# Nanobody design against a KTSC domain-containing protein

The target is a KTSC domain-containing protein from Alkalicoccus.

Target sequence: MEWTNLHSGKFQRIGYDAEIKQLHVKLHDGRYIIFYEVRESDYVGMFSSSNMNDYFDTNIRGRFPEEEVYSRSSENEA

Starting nanobody (numbered sequentially, not by an antibody scheme): QVQLVETGGGLVQAGGSLRLSCVASGGSFDIYIMGWFRQAPGKERDFVAGIVSSSGSTYYQDSVKGRFTISRDNAKNTVYLQMNSLKPEDTAVYYCKAEARDSRDSGYFEFVWGRGTLVTVSS

Predicted starting complex, target first:
């Protein structure tokens, strides 16, 4: 998994793995979300879009299976 | 620190051709995607073409499909945009963009932009 470190927008880091078709997104608000079944052509939209935040909200979120990864602190509260 | 430098812009008659080049430099780095965007006066910067280095897959805006060809020389970290059958609406500043990292200093990819090169297509 290779990560992109971003300084602006909602994204702290973005990682994509074409072999397993997973997009990993770490947001500045602390959320970590994994998107499944994301094809390379879908990920390229993050690169090709004029506004990566809008692209993500319109074309990724809600259009692929997703799982929010919880912190260790959240697990311990259960 | 990766830097991108575009060359090859200029004035050309409609129906003509130009070849743009973008060289990535600034040490040892890995590039995942390189591509081209363009911005005409009064418009947003729009995607033109991109190439994924690992798979070689290419992506094009519909309006340039069949006229423009993106290619990459992996040994030189250079991407090319061959522009054929140019039209006046292709007039814009063309920008190179890369998703890259310095393989010696960082484990993270960044989006990097070039300064742009002007293409003018006269009727």
């Amino acid at each position: 998994m290779e990560w992109t470190n971003l300084h602006s927008g909602k994204f702290q880091r973005i990682g994509y793995d074409a072999e397993i078709k997973q997009l990993h997104v770490k947001l500045h608000d602390g959320r970590y979300i994994i998107f499944y079944e994301v094809r390379e052509s879908d990920y390229v939209g993050m690169f090709s879009s004029s506004n990566m935040n809008d692209y993500f909200d319109t074309n990724i979120r809600g259009r692929f299976p997703e799982e929010e990864v919880y912190s260790r602190s959240s697990e311990n509260e259960a | 620190q990766v830097q991108l430098v575009e060359t090859g812009g200029g004035l050309v008659q409609a129906g003509g051709s130009l070849r743009l080049s973008c060289v990535a430099s600034g040490g040892s780095f890995d590039i995942y995607i390189m591509g081209w965007f363009r911005q005409a006066p009064g418009k947003e910067r729009d995607f033109v073409a991109g190439i994924v280095s690992s798979s070689g897959s290419t992506y094009y805006q519909d309006s340039v499909k069949g006229r423009f060809t993106i290619s990459r020389d992996n040994a030189k970290n250079t991407v090319y945009l061959q522009m054929n059958s140019l039209k006046p609406e292709d007039t814009a500043v063309y920008y190179c963009k890369a998703e890259a990292r310095d393989s010696r200093d960082s484990g993270y990819f960044e989006f990097v932009w070039g300064r742009g090169t002007l293409v003018t297509v006269s009727s």

Every structure and binding outcome described here is a computational prediction, not a measurement.

## CDR3 against the target's helix and strand

Trial 1 combines G35S in CDR1 with K97P in CDR3 and is predicted to impair binding relative to the starting design, which remains the template. Binder Lys97 packs against target Phe47 and hydrogen-bonds to its backbone, whereas Pro97, with no donor to offer, makes no stable contact. Ser35 loses the marginal contact of Gly35 with the same residue. The nanobody shifts, gaining a few contacts with the target's N-terminal strand while binder Ile33 leaves target Phe47. The loss of the lysine is a plausible cause, but the two changes are not separated.

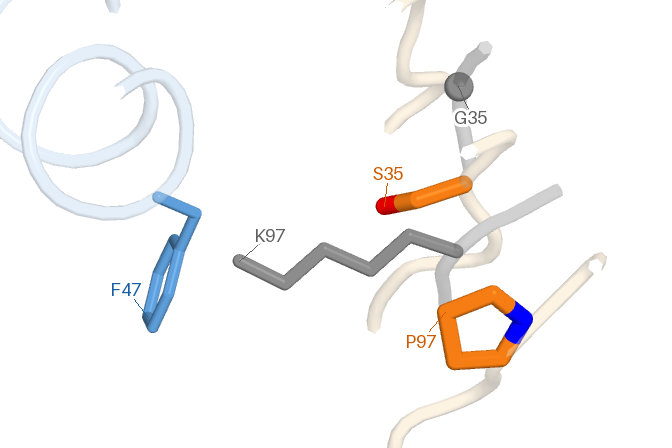
K97P and G35S near target Phe47, with old side chains in gray, new ones in orange and target residues in blue. Dashes in these pictures mark polar contacts in a single prediction; the text counts only contacts that most of the models share.

Trial 2 makes F109W in CDR3, and computed binding goes up. Binder Phe109 lies against target Glu2, Trp3 and Thr4, and its backbone pairs with those of Trp3 and Asn5. Trp109 keeps all of this and adds a hydrogen bond to target Glu2, which an indole NH can donate and a phenyl ring cannot. Binder Glu110 also gains hydrogen bonds to target Asn5 and His7, and binder Glu99 now packs against target Thr4, suggesting a better-seated loop. This design becomes the template.

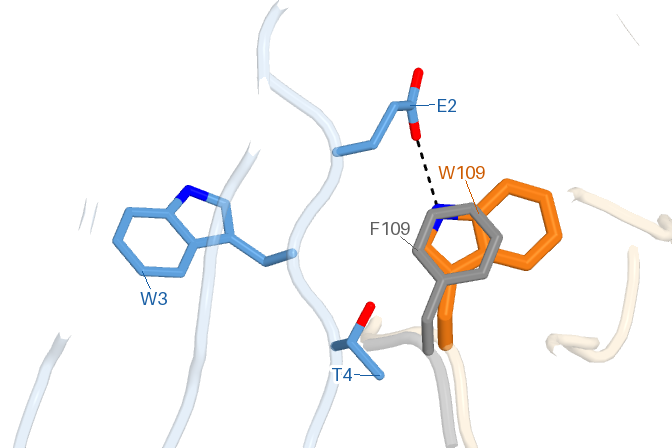
F109W beside target Glu2, Trp3 and Thr4.

In trial 3, Y108L is inferior by the score and is not kept. Binder Tyr108 spans target Trp3, Asn5 and Arg13, but the smaller leucine reaches only Arg13, and binder Glu110 loses its hydrogen bond to target Asn5. In this template, leucine appears to cover the strand less well.

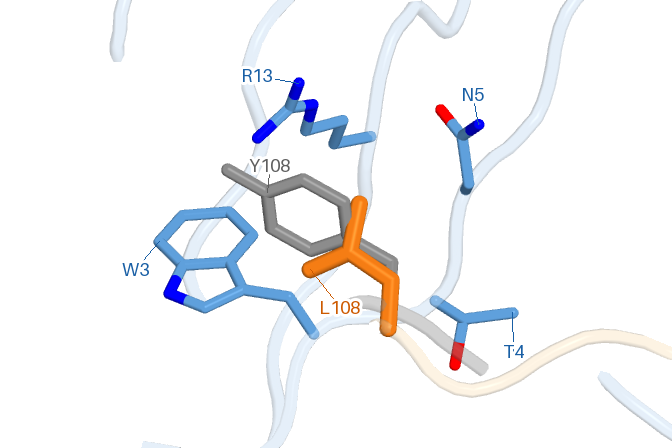
Y108L with target Trp3, Thr4, Asn5 and Arg13.

Trial 4 pairs I33L with K97R, which is expected to hurt binding greatly. Binder Leu33 still rests on target Tyr43 and Phe47, and Arg97 reproduces the lysine's packing and backbone hydrogen bond at target Phe47. Only the packing of binder Glu99 on that residue disappears. The contacts do not explain so large a drop, and neither change can be blamed individually. Both are dropped.

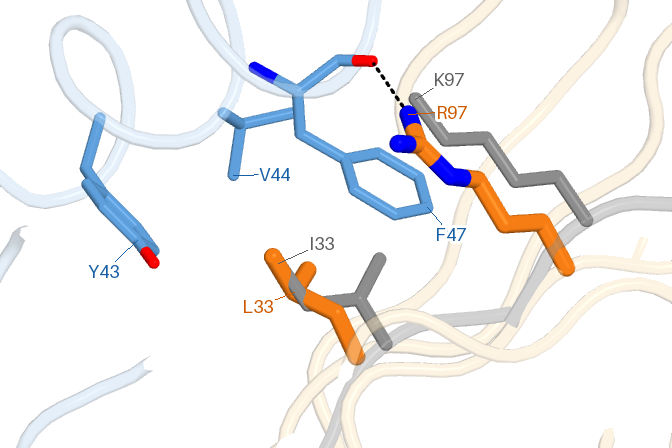
I33L and K97R with target Tyr43, Val44 and Phe47.

With K97Y alone, in trial 5, computed binding falls steeply. The nanobody can no longer be placed reliably on the target, so the new contacts are unknown. A rigid ring may be unable to take the place of the slender, flexible lysine that reaches the backbone of target Phe47. The template keeps Lys97.

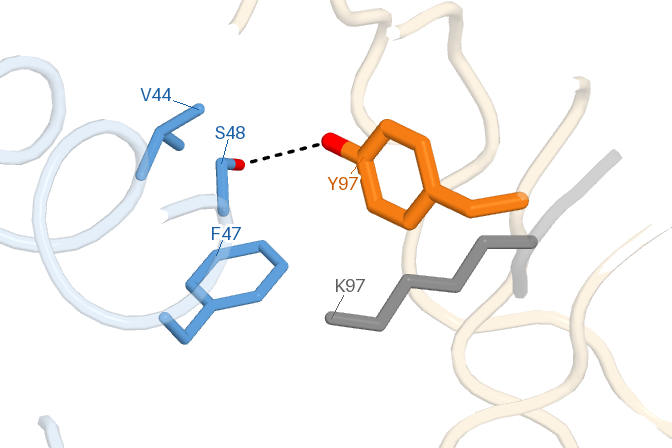
K97Y with target Val44, Phe47 and Ser48.

Trial 6 introduces E99T and E110N, and the result is far inferior by the score. Binder Glu99 links the target's strand and helix by hydrogen-bonding to Thr4 and Tyr43, and it packs against Thr4 and Phe47. Binder Glu110 hydrogen-bonds to target Asn5 and His7. Both replacements are shorter and uncharged, and they only graze the target. Reach and hydrogen-bond acceptance probably matter here, although each position's share is unknown. Both glutamates stay.

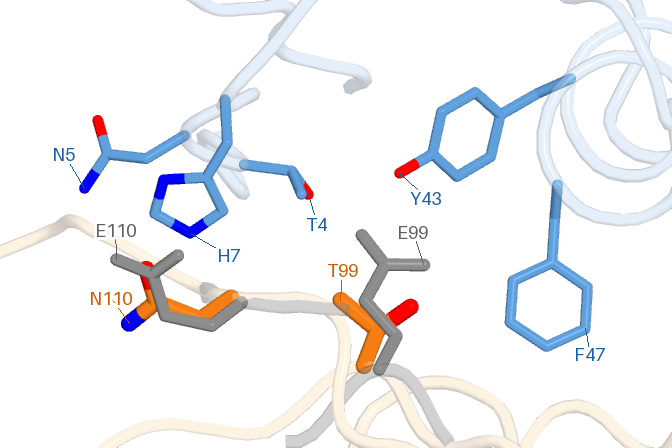
E99T and E110N with target Thr4, Asn5, His7, Tyr43 and Phe47.

## CDR2 at the helix and CDR3 at the strand

Trial 7 makes S55H and Y59I in CDR2; together they are predicted to impair binding and are not adopted. In the template, binder Ser55, Ser57 and Tyr59 all hydrogen-bond to target Glu40, and Tyr59 also lies across target Ser41 and Val44. His55 and Ile59 make only glancing contacts, and binder Val52 and Ser57 let go of Glu40. CDR1 partly fills in, with binder Tyr32 bonding to target Glu40 and binder Ile33 meeting target Val44, but this apparently does not replace the cluster of hydroxyls around the carboxylate.

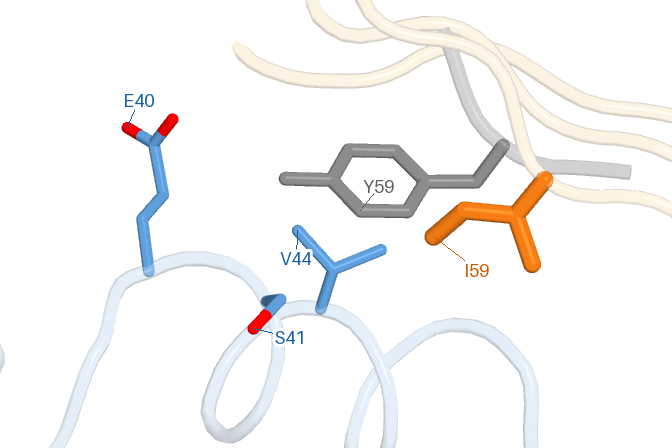
Y59I with target Glu40, Ser41 and Val44.

Trial 8 combines Y108L with W109Y and is superior by the score, becoming the template. Binder Tyr109 preserves the tryptophan's packing, its backbone pairing and its hydrogen bond to target Glu2, for which a hydroxyl is also a suitable donor. Leu108 now touches target Trp3, Asn5 and Arg13, as Tyr108 did. This design differs from that of trial 3 only at position 109, so tyrosine is preferred there when leucine is its neighbor. The smaller ring may let Leu108 settle on the strand, but whether leucine itself contributes to the gain is not established.

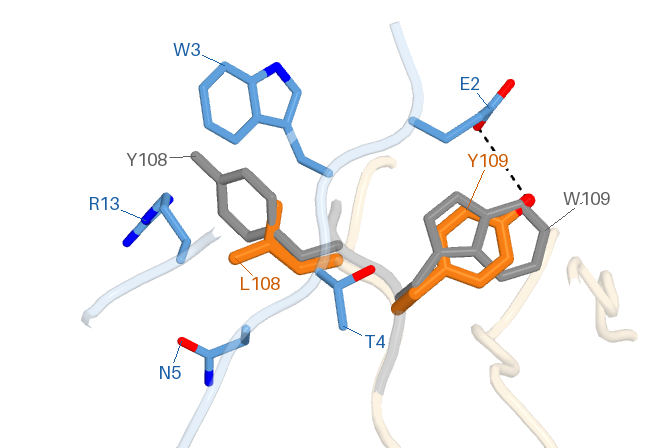
W109Y and Y108L with target Glu2, Trp3, Thr4, Asn5 and Arg13.

## CDR1 and CDR2

F29I in CDR1, the change in trial 9, is predicted to improve binding and is carried forward. Neither side chain makes a lasting contact with the target, and the only contact change is that binder Tyr109 stops packing on target Trp3. The interface therefore does not explain the gain, which might arise from the nanobody's internal packing.

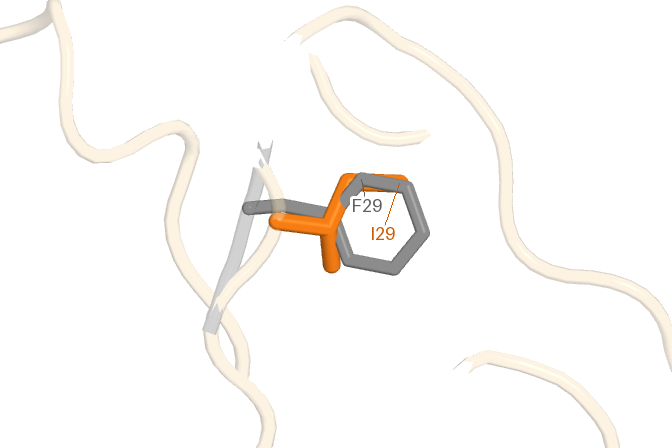
F29I, with no target residue close enough to be drawn.

In trial 10, Y59L sends computed binding sharply down. Binder Leu59 still packs against target Val44 but loses Ser41 and, lacking a hydroxyl, cannot hydrogen-bond to Glu40. Binder Ser57 loses its bond to target Glu40 as well. Hydrophobic contact alone seems insufficient here, and Tyr59 is retained.

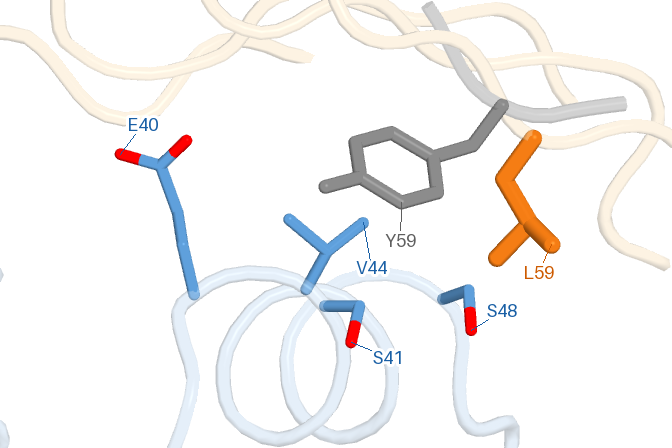
Y59L with target Glu40, Ser41, Val44 and Ser48.

Trial 11 makes S28E, which leaves predicted binding essentially unchanged. This CDR1 position has no persistent target contact as serine or glutamate, so the added charge has no evident partner. The template stays as it is.

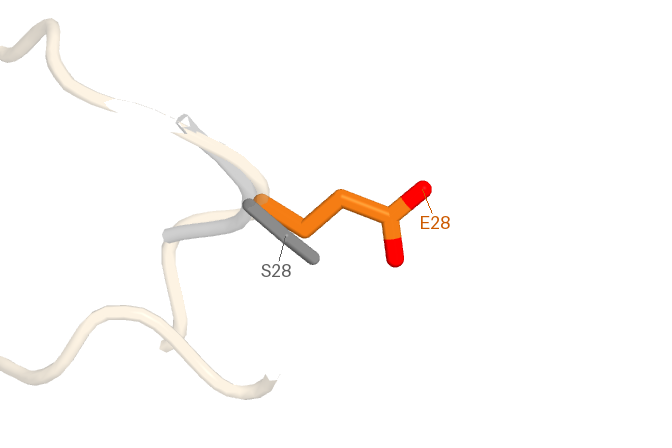
S28E, with no target residue within drawing range.

Y59V, in trial 12, is expected to hurt binding severely and is set aside. The short valine only brushes target Val44 and gives up the tyrosine's contacts with Glu40 and Ser41. Together with the leucine result, this suggests that binder position 59 needs both the reach of the ring and the donor at its tip.

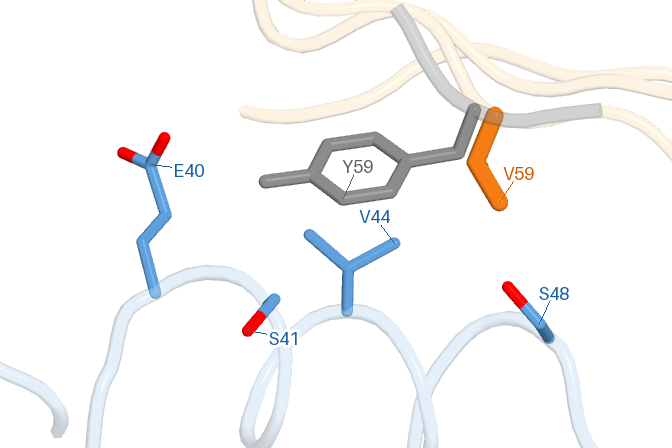
Y59V with target Glu40, Ser41, Val44 and Ser48.

## The middle of CDR3 and the edge of CDR1

Trial 13 combines D102S and G107P and is about level with the template by the score, so neither change is taken up. Binder position 102 stays clear of the target. Gly107 skims target Glu2 and Trp3, and Pro107 skims only Glu2. Binder Tyr109 regains its packing on target Trp3 without apparent benefit.

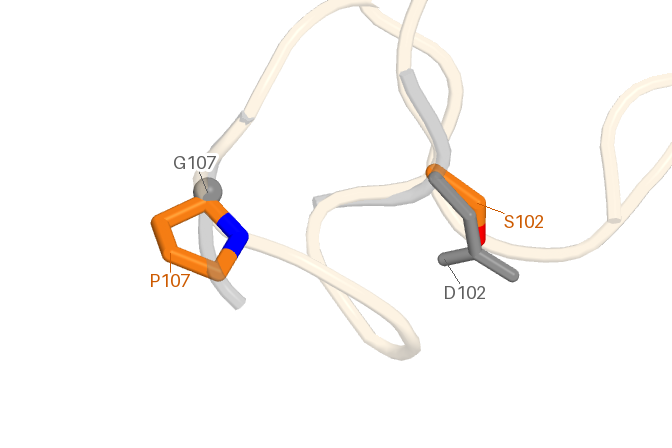
G107P and D102S, with no target residue near enough to appear.

In trial 14, D105R is expected neither to help nor to hurt, and the template stands. Neither side chain engages the target, which probably explains why even a charge reversal is tolerated.

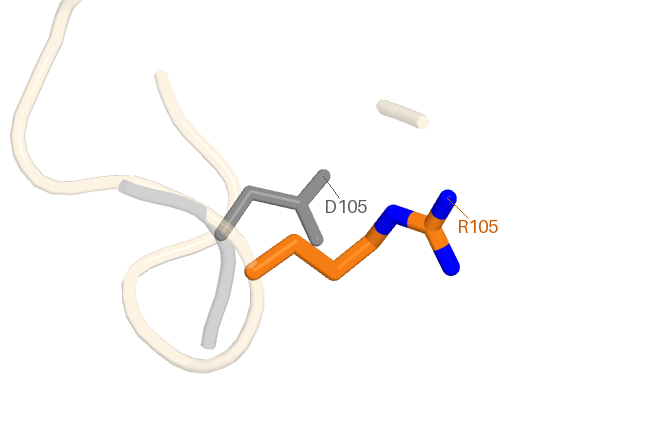
D105R, with no target residue close enough to be drawn.

Trial 15 joins D102S and D105R, and computed binding holds roughly steady. The loop becomes appreciably less negative, but neither position finds a target partner, and the pair is not kept.

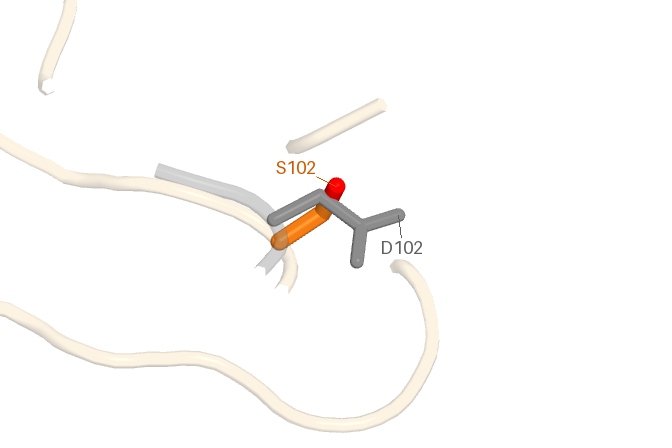
D102S, with no target residue within drawing range.

Trial 16 tests D102S alone, with no appreciable effect on predicted binding. Serine, like aspartate, forms no steady target contact. As in trial 13, binder Tyr109 packs on target Trp3 again, suggesting that this contact can come and go at little cost. The template is unchanged.

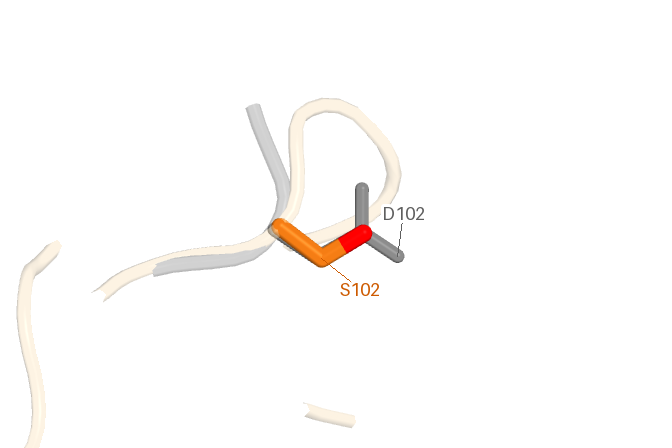
D102S as a single change, with no target residue near enough to appear.

Trial 17 pairs S28E with G107P and is comparable by the score, leaving the template in place. Binder Glu28 remains off the interface, while Pro107 lightly touches target Trp3. The loop seems to accept proline's restricted backbone without gaining from it.

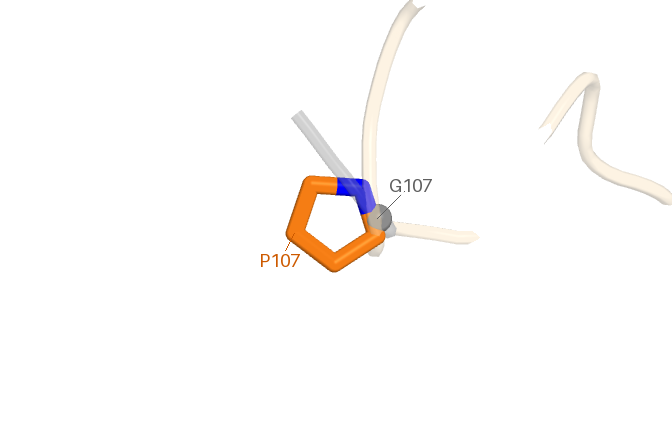
G107P, with no target residue close enough to be drawn.

## Around target Glu40 and Phe47

Trial 18 makes S55H alone, which is predicted to impair binding and is not retained. Binder His55 hydrogen-bonds to target Glu40, as the serine does, and also packs against it. However, binder Ser57 and Tyr59 both lose their hydrogen bonds to that glutamate. The larger imidazole probably disturbs an arrangement in which three hydroxyls share one carboxylate.

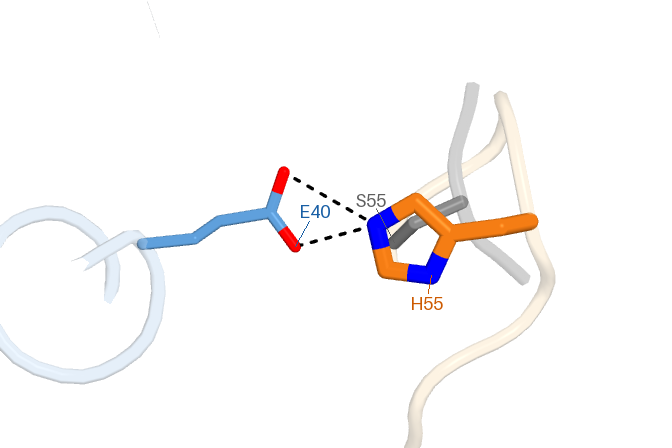
S55H beside target Glu40.

With A98M in trial 19, computed binding goes down, so Ala98 stays. Methionine, like alanine, makes only faint contact with target Phe47. Binder Tyr32 and Tyr109 gain packing on target Glu2 and Trp3, respectively, but binder Arg101 loses its salt bridge to target Glu2. The added bulk may act indirectly by repositioning CDR3.

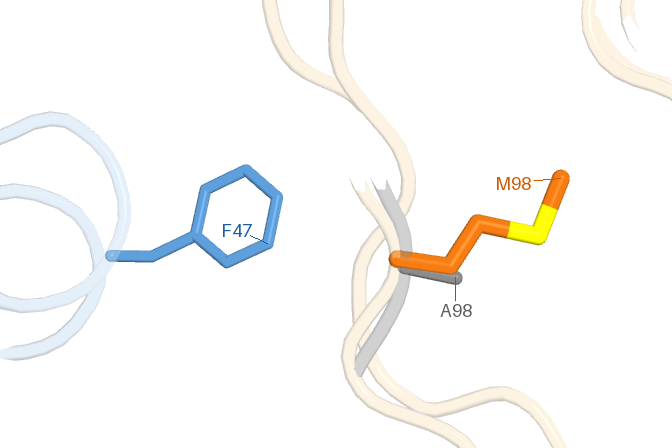
A98M near target Phe47.

## The interface as a whole

The best design is that of trial 9, which differs from the start by F29I, Y108L and F109Y. It is far superior to the starting nanobody by the score, and its interface is predicted with confidence.

Final sequence: QVQLVETGGGLVQAGGSLRLSCVASGGSIDIYIMGWFRQAPGKERDFVAGIVSSSGSTYYQDSVKGRFTISRDNAKNTVYLQMNSLKPEDTAVYYCKAEARDSRDSGLYEFVWGRGTLVTVSS

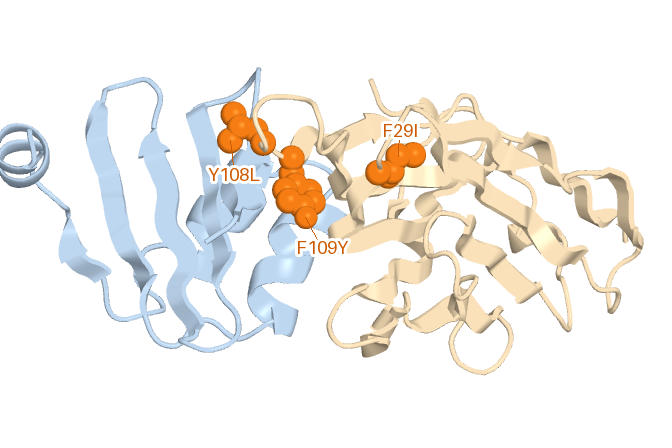
The whole final complex, with the target in pale blue, the binder in pale orange and side chains that differ from the start as orange spheres.

Along the target's N-terminal strand, the predictions favor a CDR3 that pairs backbone to backbone with Trp3 and Asn5 through binder position 109. An aromatic residue with a hydrogen-bond donor does best there, although the bond to target Glu2 does not persist in the final model, where binder Arg101 forms a salt bridge with that residue. Leucine at binder position 108 is favored alongside Tyr109 but not Trp109. Binder Glu99 and Glu110, replaced only as a pair, supply long acceptors for target Thr4 and Tyr43 and for Asn5 and His7, respectively.

On the helix, the predictions favor surrounding target Phe47 with the hydrophobic binder residues Ile33, Phe37 and Phe111, while Lys97 reaches its backbone. Target Glu40 is best served by the hydroxyls of binder Ser55, Ser57 and Tyr59, with the tyrosine ring also covering target Ser41 and Val44.

The predictions disfavor aliphatic residues at binder position 59, added bulk at 55 or 98, and every tested design that replaces Lys97. The changes tried at binder positions 28, 102, 105 and 107 make little difference, whereas isoleucine is favored at 29 for reasons the target contacts do not reveal.